# Substitutions in a nanobody against a plasmid stabilization system protein

The target was a plasmid stabilization system protein from Pirellulaceae: MSRYLLSHSANANLDEIAGDASNAVAILEALHNTFQVLANHPGVGTLREDLLPGIRVFSPPRPANNYVIFFYPISGGIEVAAVIHGSRDWISMFTDGFRPKKS

The starting nanobody, numbered sequentially along its chain, was: QVQLVESGGGLVQAGGSLRLSCAASGNISRLYYMGWYRQTPGSQRELVATIALVLGRPAGNTNYVDSVKGRFTISGDNAKNTVYLQMSSLKPEDTAVYYCNLNELTFSLSRWVDYWGQGTQVTVSS

Predicted complex (target, then binder):
């Protein structure tokens, strides 16, 4: 059975969503379901070697569609590296040296 | 480990009211549901009412079985880690053992985990 793991950074991102989002329940549930899908099918994520070696990205469905999931395939599933709101300039975060912590 | 303590059951005449309480203790994650299920002998447990909590705060997201809508209200008190079921206009068919439930989305385990109370009897006489 495939599983997902959350990095330190991803856990912090989920805590921010829980504290800040007006629709946190629906968003967190959608993220959990999406993480499960990605754990079973890591190849559906888009490989973004230009951001970090081996990192994949995926845009979850409504109501979490304003977030971007950053993850790595691992043995037995995935590791979620970050969950960042799409309105943030996350691309410049990577070019400015941001490195989501691998667990 | 999460522990649940129910209270507030008893005997009441039809048309009356009762308030059930369920206090949770232990480490609970960022998202969970609390509520009540009820059961009569020979039947499966039936959902009665649930409410979502985020970071221990009631988030509103309430759900009720159709037979209690308009009569039962679930609410939470985040200062006490406690949820309440206000039952009004009680009918004999509401007679059951009511079990408090906490259903936690445990991200560290990639799954939902259930916790149950020991149950409290509600008896509605005609």
């Amino acid at each position: 059975m495939s599983r997902y793991l959350l990095s330190h950074s991803a856990n912090a991102n989920l805590d921010e969503i829980a504290g800040d989002a007006s629709n946190a329940v629906a968003i967190l549930e959608a993220l959990h379901n999406t993480f499960q899908v990605l754990a079973n099918h890591p190849g559906v994520g888009t490989l973004r070697e230009d951001l970090l070696p081996g990192i994949r990205v995926f845009s979850p469905p409504r109501p979490a569609n304003n977030y971007v999931i950053f993850f790595y395939p691992i043995s037995g599933g995935i590791e979620v590296a970050a969950v960042i709101h799409g309105s943030r300039d996350w691309i410049s975060m990577f070019t400015d040296g941001f490195r989501p912590k691998k667990s | 480990q999460v522990q649940l303590v129910e209270s507030g059951g008893g005997l009441v005449q039809a048309g009356g009211s009762l308030r059930l309480s369920c206090a949770a203790s232990g480490n609970i994650s960022r998202l969970y549901y609390m509520g009540w299920y009820r059961q009569t002998p020979g039947s499966q447990r039936e959902l009665v009412a649930t409410i979502a909590l985020v970071l221990g705060r009631p988030a509103g997201n309430t759900n009720y079985v159709d037979s209690v809508k308009g009569r039962f209200t679930i609410s939470g008190d985040n200062a006490k880690n406690t949820v309440y079921l206000q039952m009004s206009s009680l009918k004999p068919e509401d007679t059951a053992v009511y079990y408090c439930n906490l259903n936690e989305l445990t991200f560290s385990l990639s799954r939902w985990v259930d916790y149950w109370g020991q149950g409290t009897q509600v008896t509605v006489s005609s």

All structures and binding outcomes described here were predicted by computation, and none was measured.

## CDR2 and CDR3

Step 1 combined p.Leu55Trp in the binder's CDR2 with p.Ser110Tyr in CDR3, and was predicted to destabilize the complex greatly. Leu55 had rested against target Ala18, while Ser110 had touched target Tyr4 and formed hydrogen bonds with the Tyr4 backbone and target Gln36. The variant could not be placed reliably. Either bulky ring may have crowded the interface, but their effects could not be separated.

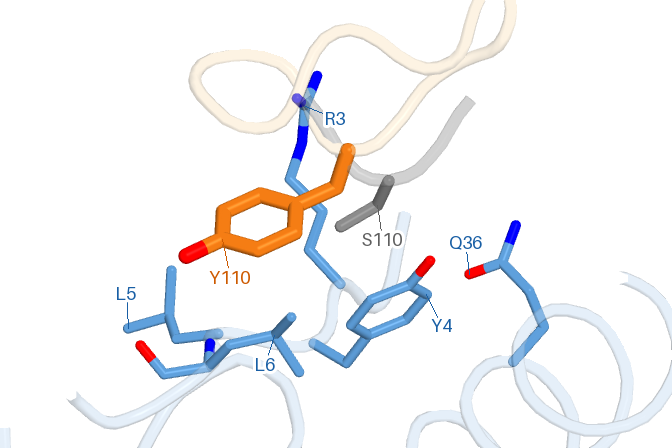
Binder p.Ser110Tyr is overlaid on the earlier pose near target Arg3, Tyr4 and Gln36, with the old side chain gray, the new one orange and target residues blue. Dashes in these pictures mark polar contacts in a single prediction; only those that persist from model to model count as bonds in the text.

In step 2, p.Leu55Glu and the CDR3 substitution p.Leu109Ser together gave a large predicted destabilization. Binder Leu109 had only grazed target Arg3, and Leu55 had covered target Ala18. No dependable binding arrangement emerged. A carboxylate is a poor partner for an alanine methyl group, although the loss of Leu109 may also have mattered.

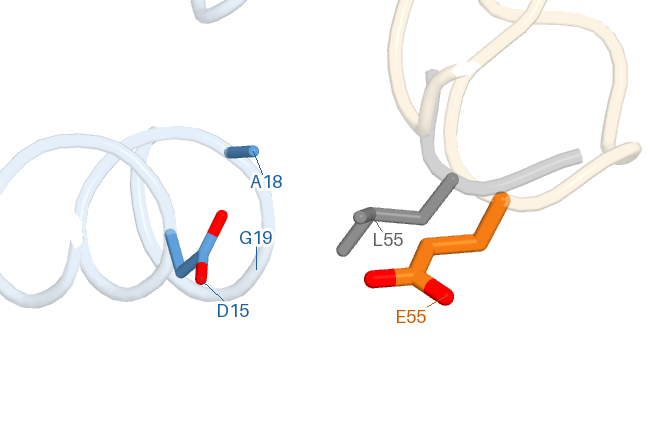
Binder p.Leu55Glu is superimposed on the earlier pose beside target Asp15, Ala18 and Gly19.

Step 3 paired p.Leu53Tyr in CDR2 with p.Val113Ile in CDR3 and was predicted to stabilize the complex, so both entered the running best. Neither position held a consistent contact with the target, before or after. Binder Arg111 came close to target Arg3, but like charges ordinarily repel, so the contacts did not explain the gain.

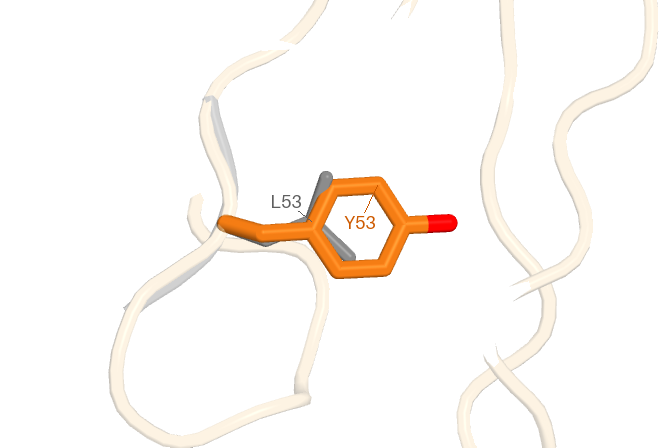
Binder p.Leu53Tyr is shown with no target residue near enough to draw.

## CDR1 and CDR3

Step 4 introduced p.Arg30Leu in CDR1 and p.Ser110Lys in CDR3, which were predicted to destabilize the complex severely. Binder Arg30 had formed a salt bridge with target Asp15, hydrogen-bonded to Asn11 and lain against Leu14 and Leu28. Binder Ser110 had engaged target Tyr4. The variant's position on the target was uncertain. Leucine cannot supply arginine's polar interactions, and lysine adds length and charge near target Arg3, so either could have been responsible.

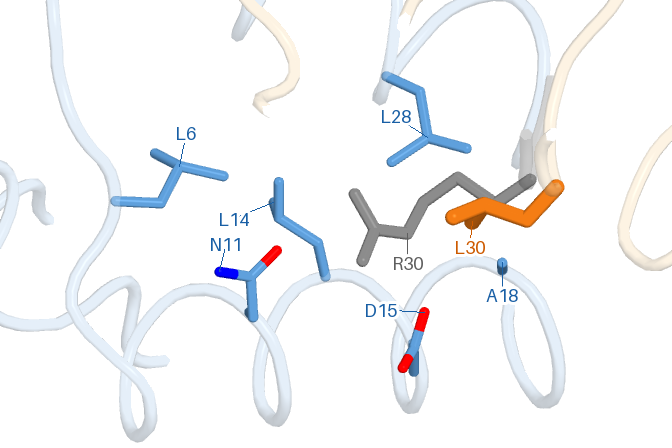
Binder p.Arg30Leu is overlaid on the earlier pose among target Asn11, Leu14, Asp15 and Leu28.

With p.Thr106Ser in CDR3, step 5 was predicted to stabilize the complex and became the running best. Threonine had made no lasting target contact, whereas serine, smaller by a methyl group, just brushed target Tyr4. Binder Arg111 also no longer sat close to target Arg3 in this model, which may have eased some repulsion.

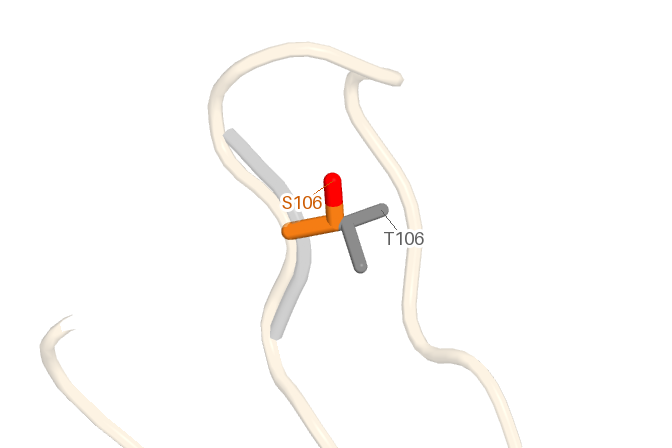
Binder p.Thr106Ser appears without target residues, none being close enough to draw.

Step 6, p.Ser29Gly in CDR1, brought a predicted stabilization and was carried forward. Neither residue engaged the target steadily, but binder Leu105 gained a contact with target Glu29. Glycine allows backbone angles that other residues disfavor, so it may have helped indirectly by letting the loop settle beside binder Arg30.

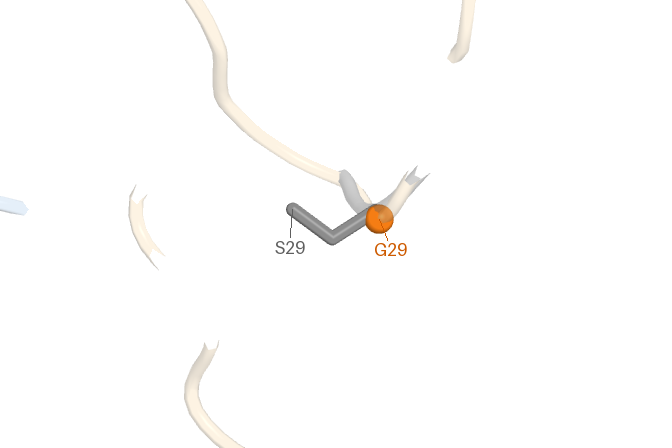
Binder p.Ser29Gly is shown with no target residue within drawing range.

## Contacts along the target's helices

In step 7, p.Tyr33Lys in CDR1 was predicted to destabilize the complex. Binder Tyr33 had both hydrogen-bonded to target Glu29 and pressed against it. Lysine replaced these contacts with a salt bridge to the same residue. Pairing opposite charges carries a cost in shedding water, and here it apparently failed to make up for the ring's broad contact surface.

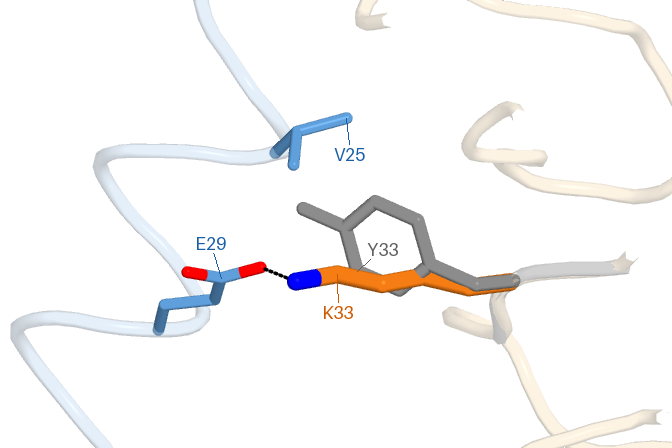
Binder p.Tyr33Lys is shown beside target Val25 and Glu29.

Step 8 made p.Leu55Met in CDR2 and left the predicted stability about the same, so the running best kept leucine. Methionine preserved the contact with target Ala18 and also reached Asp15. A flexible hydrophobic side chain of similar size seemed acceptable here, although touching more of the target brought no clear benefit.

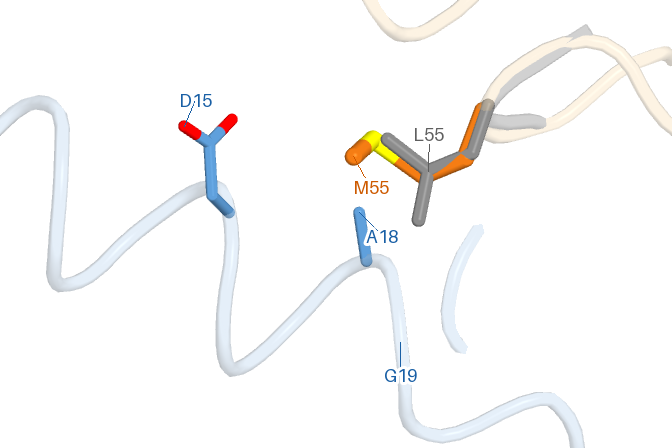
Binder p.Leu55Met appears next to target Asp15, Ala18 and Gly19.

The CDR3 substitution p.Leu105Arg, in step 9, was predicted to destabilize the complex strongly. Binder Leu105 had nestled against target Glu29 and His32, and with arginine there was no trustworthy model of the bound state. Although a nearby glutamate might seem to invite a positive charge, this site probably depended on compact, nonpolar packing.

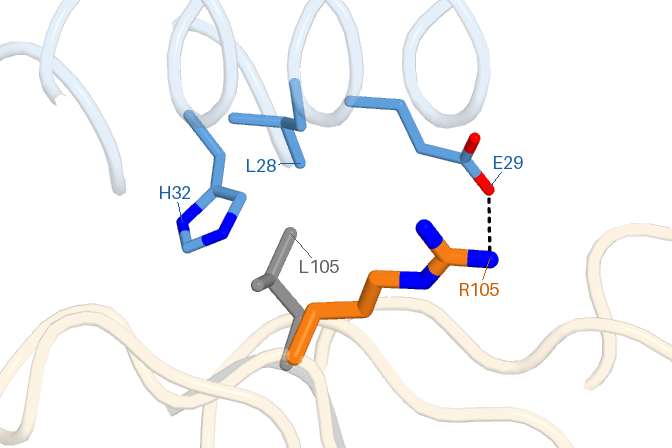
Binder p.Leu105Arg is shown with target Leu28, Glu29 and His32.

## Around target Tyr4, Val25 and Asp15

Step 10 tested p.Ser110Arg alone, and the predicted destabilization was large. Binder Ser110 had touched target Tyr4 and hydrogen-bonded through its own backbone to target Gln36. Arginine still touched Tyr4 and bonded to its backbone, but it lost the Gln36 bond and lay against the similarly charged target Arg3. Binder Tyr33 also stopped packing against target Glu29. Extra bulk, compounded here by repulsion, may have shifted the binder.

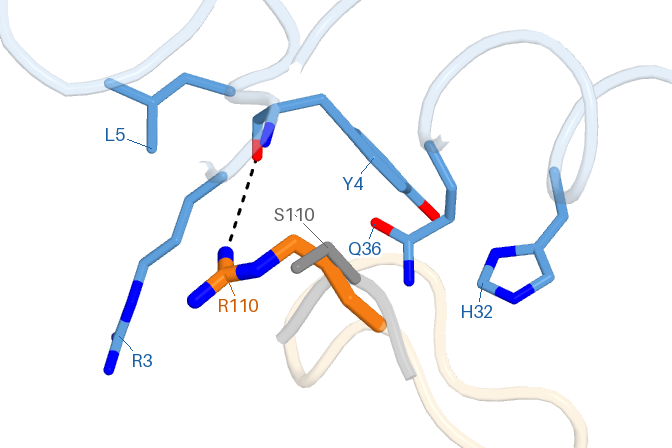
Binder p.Ser110Arg is shown among target Arg3, Tyr4, His32 and Gln36.

At step 11, p.Ala52Tyr in CDR2 was predicted to destabilize the complex greatly. The methyl group of binder Ala52 had sat directly against target Val25, and the tyrosine variant found no convincing placement. A space that fitted alanine probably had no room for an aromatic ring.

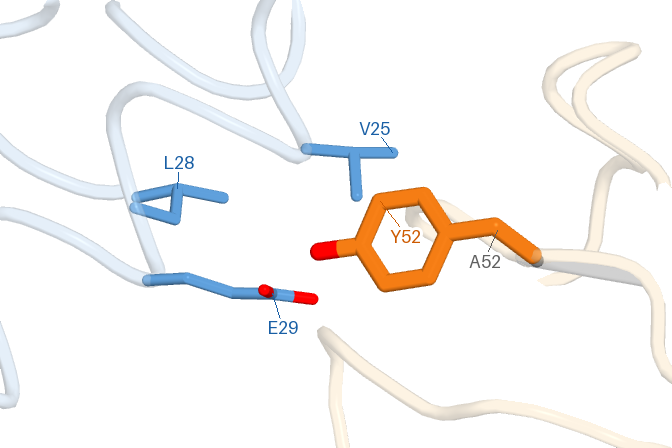
Binder p.Ala52Tyr is superimposed on the earlier pose near target Val25, Leu28 and Glu29.

Step 12 joined p.Arg30Lys with p.Ser110Tyr, a pair predicted to destabilize the complex severely. Binder Arg30 had bonded to target Asn11 and Asp15, and binder Ser110 had met target Tyr4 and Gln36. The new contacts could not be assigned reliably. Lysine keeps arginine's charge but lacks its spread of hydrogen-bond donors. However, p.Ser110Tyr had also appeared in the unfavorable pair of step 1, so lysine could not be singled out.

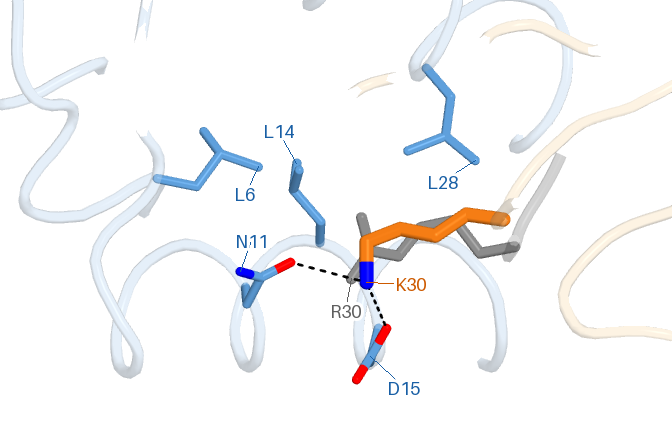
Binder p.Arg30Lys appears with target Asn11, Leu14, Asp15 and Leu28.

## The surface around target Glu29

In step 13, p.Tyr33Ala produced a large predicted destabilization. Alanine removed the ring and hydroxyl with which binder Tyr33 had engaged target Glu29, and the binding arrangement became uncertain. Lysine, which still reached Glu29, had cost less in step 7. Together these results suggested that reaching this glutamate mattered, and that tyrosine's mix of packing and hydrogen bonding suited it well.

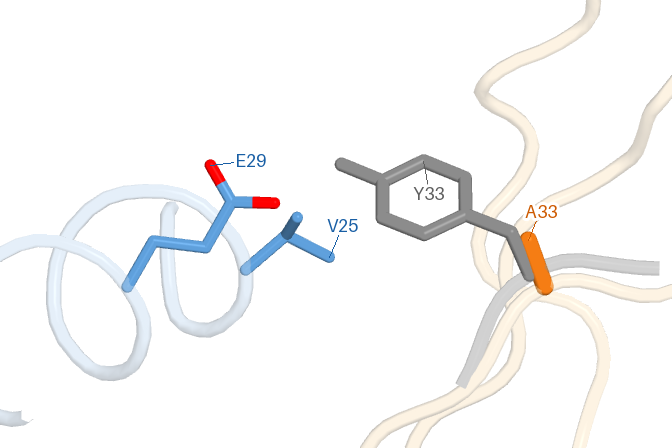
Binder p.Tyr33Ala is shown next to target Val25 and Glu29.

Step 14, p.Leu105Lys, was predicted to destabilize the complex by a wide margin. Where leucine had fitted against target Glu29 and His32, lysine yielded no reliable bound structure. This echoed arginine in step 9 and supported the inference that a long, positively charged side chain could not stand in for the branched hydrocarbon.

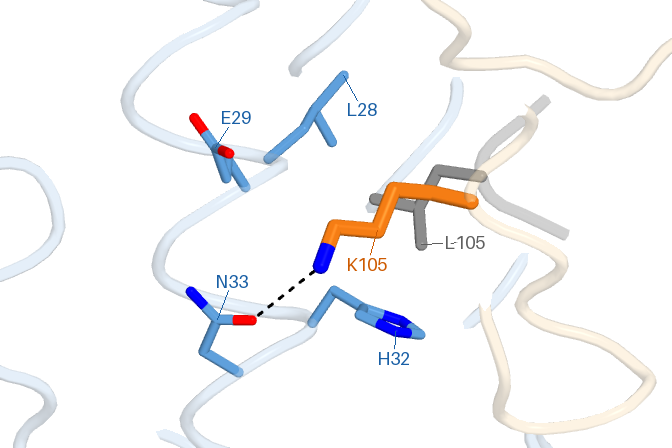
Binder p.Leu105Lys is shown among target Leu28, Glu29, His32 and Asn33.

Step 15 combined p.Tyr33His in CDR1 with p.Val54Ser in CDR2, and the complex was predicted to be greatly destabilized. Binder Tyr33 had held target Glu29, and binder Val54 had leaned on target Ala18. The variant could not be positioned with confidence. Histidine has a shorter reach than tyrosine, and serine offers less nonpolar surface than valine, so either or both may have contributed.

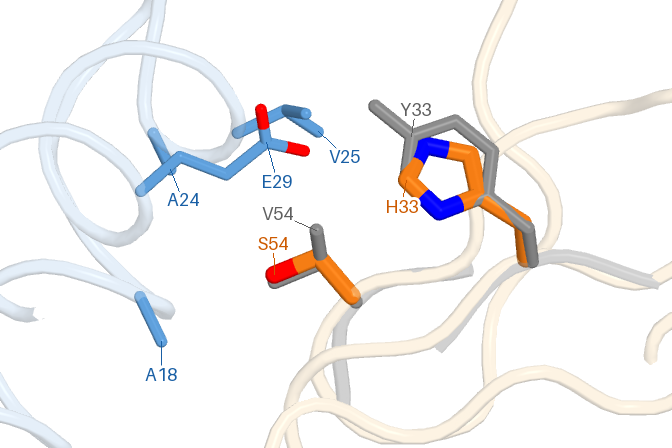
Binder p.Tyr33His and p.Val54Ser are overlaid on the earlier pose near target Ala18, Ala24, Val25 and Glu29.

## CDR1 beside target Leu28

For p.Leu31Phe in step 16, the prediction was a strong destabilization of the complex. Phenylalanine retained leucine's contacts with target Val25 and Leu28 and extended to Glu29. Elsewhere, however, binder Arg30 lost contact with target Leu28, binder Leu105 parted from target Glu29, and binder Ser110 lost its backbone hydrogen bond to target Gln36. The larger ring seemed to gain local contact at the expense of the overall fit.

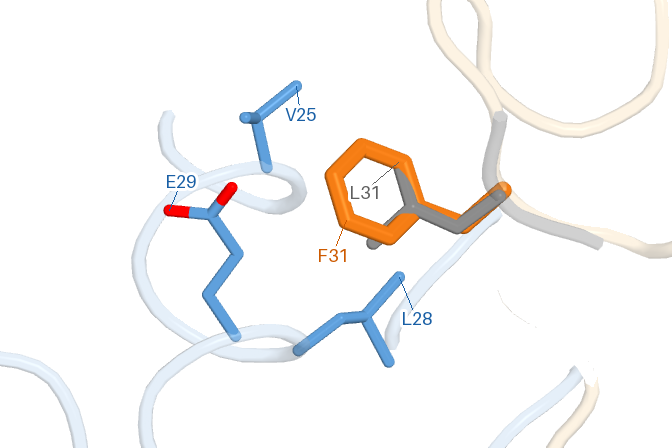
Binder p.Leu31Phe appears beside target Val25, Leu28 and Glu29.

Step 17 introduced p.Arg30Tyr, which was predicted to destabilize the complex greatly. Tyrosine kept the hydrogen bonds to target Asn11 and the contact with Leu14, and it also lay against Asp15 and Ala18. It gave up the salt bridge to Asp15 and the contact with Leu28. As an isolated change, it suggested that arginine's charge and reach mattered beyond hydrogen bonding alone.

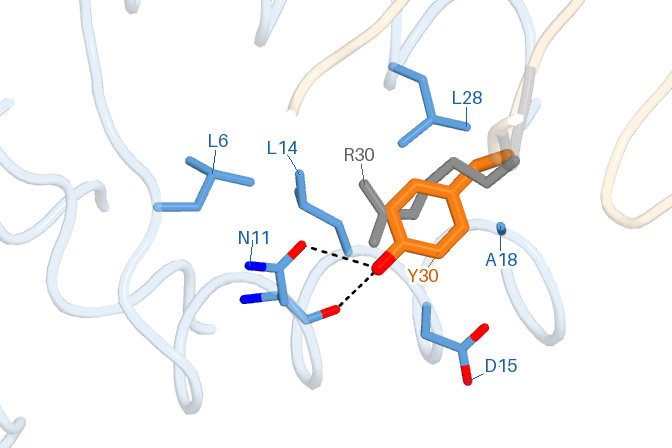
Binder p.Arg30Tyr is shown with target Asn11, Leu14, Asp15, Ala18 and Leu28.

## The whole interface

The best design overall came from step 6 and carried p.Ser29Gly, p.Leu53Tyr, p.Thr106Ser and p.Val113Ile: QVQLVESGGGLVQAGGSLRLSCAASGNIGRLYYMGWYRQTPGSQRELVATIAYVLGRPAGNTNYVDSVKGRFTISGDNAKNTVYLQMSSLKPEDTAVYYCNLNELSFSLSRWIDYWGQGTQVTVSS

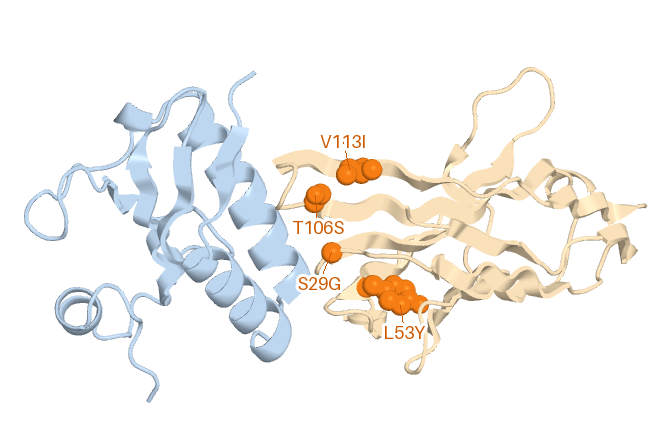
The whole complex is shown with the target pale blue, the binder pale orange and the side chains that differ from the start as orange spheres.

Together these substitutions were predicted to stabilize the complex greatly relative to the start, and the interface was modelled with confidence. All lay at positions with little or no target contact. Binder Arg111 was again close to target Arg3 in this design, so relief of that repulsion was a doubtful explanation for the lasting gain.

In the binder's CDR1, the predictions favored arginine at position 30 to pair with target Asp15 and bond to Asn11, leucine at 31 against target Val25 and Leu28, and tyrosine at 33 against target Glu29. In CDR2 they favored a small residue at 52, which shared target Val25 with framework Asn61. Modest hydrophobic side chains at 54 and 55 covered target Ala18, with methionine tolerated at 55.

In CDR3, the predictions favored nonpolar leucine at 105 and small, neutral serine at 110. Binder Phe107 lay against target Tyr4, Leu6, Leu14, Leu28, His32 and Phe35, and binder Trp112 rested on target Glu29. Neither was substituted, so the case for keeping these aromatic residues came from their modelled contacts alone.

The changes to avoid in the binder were extra bulk at 31, 52 or 110, positive charge at 33, 105 or 110, and loss of the Arg30 salt bridge or the Tyr33 ring. Overall, the predictions favored preserving the side chains that already fitted the target and adjusting the loop residues beside them.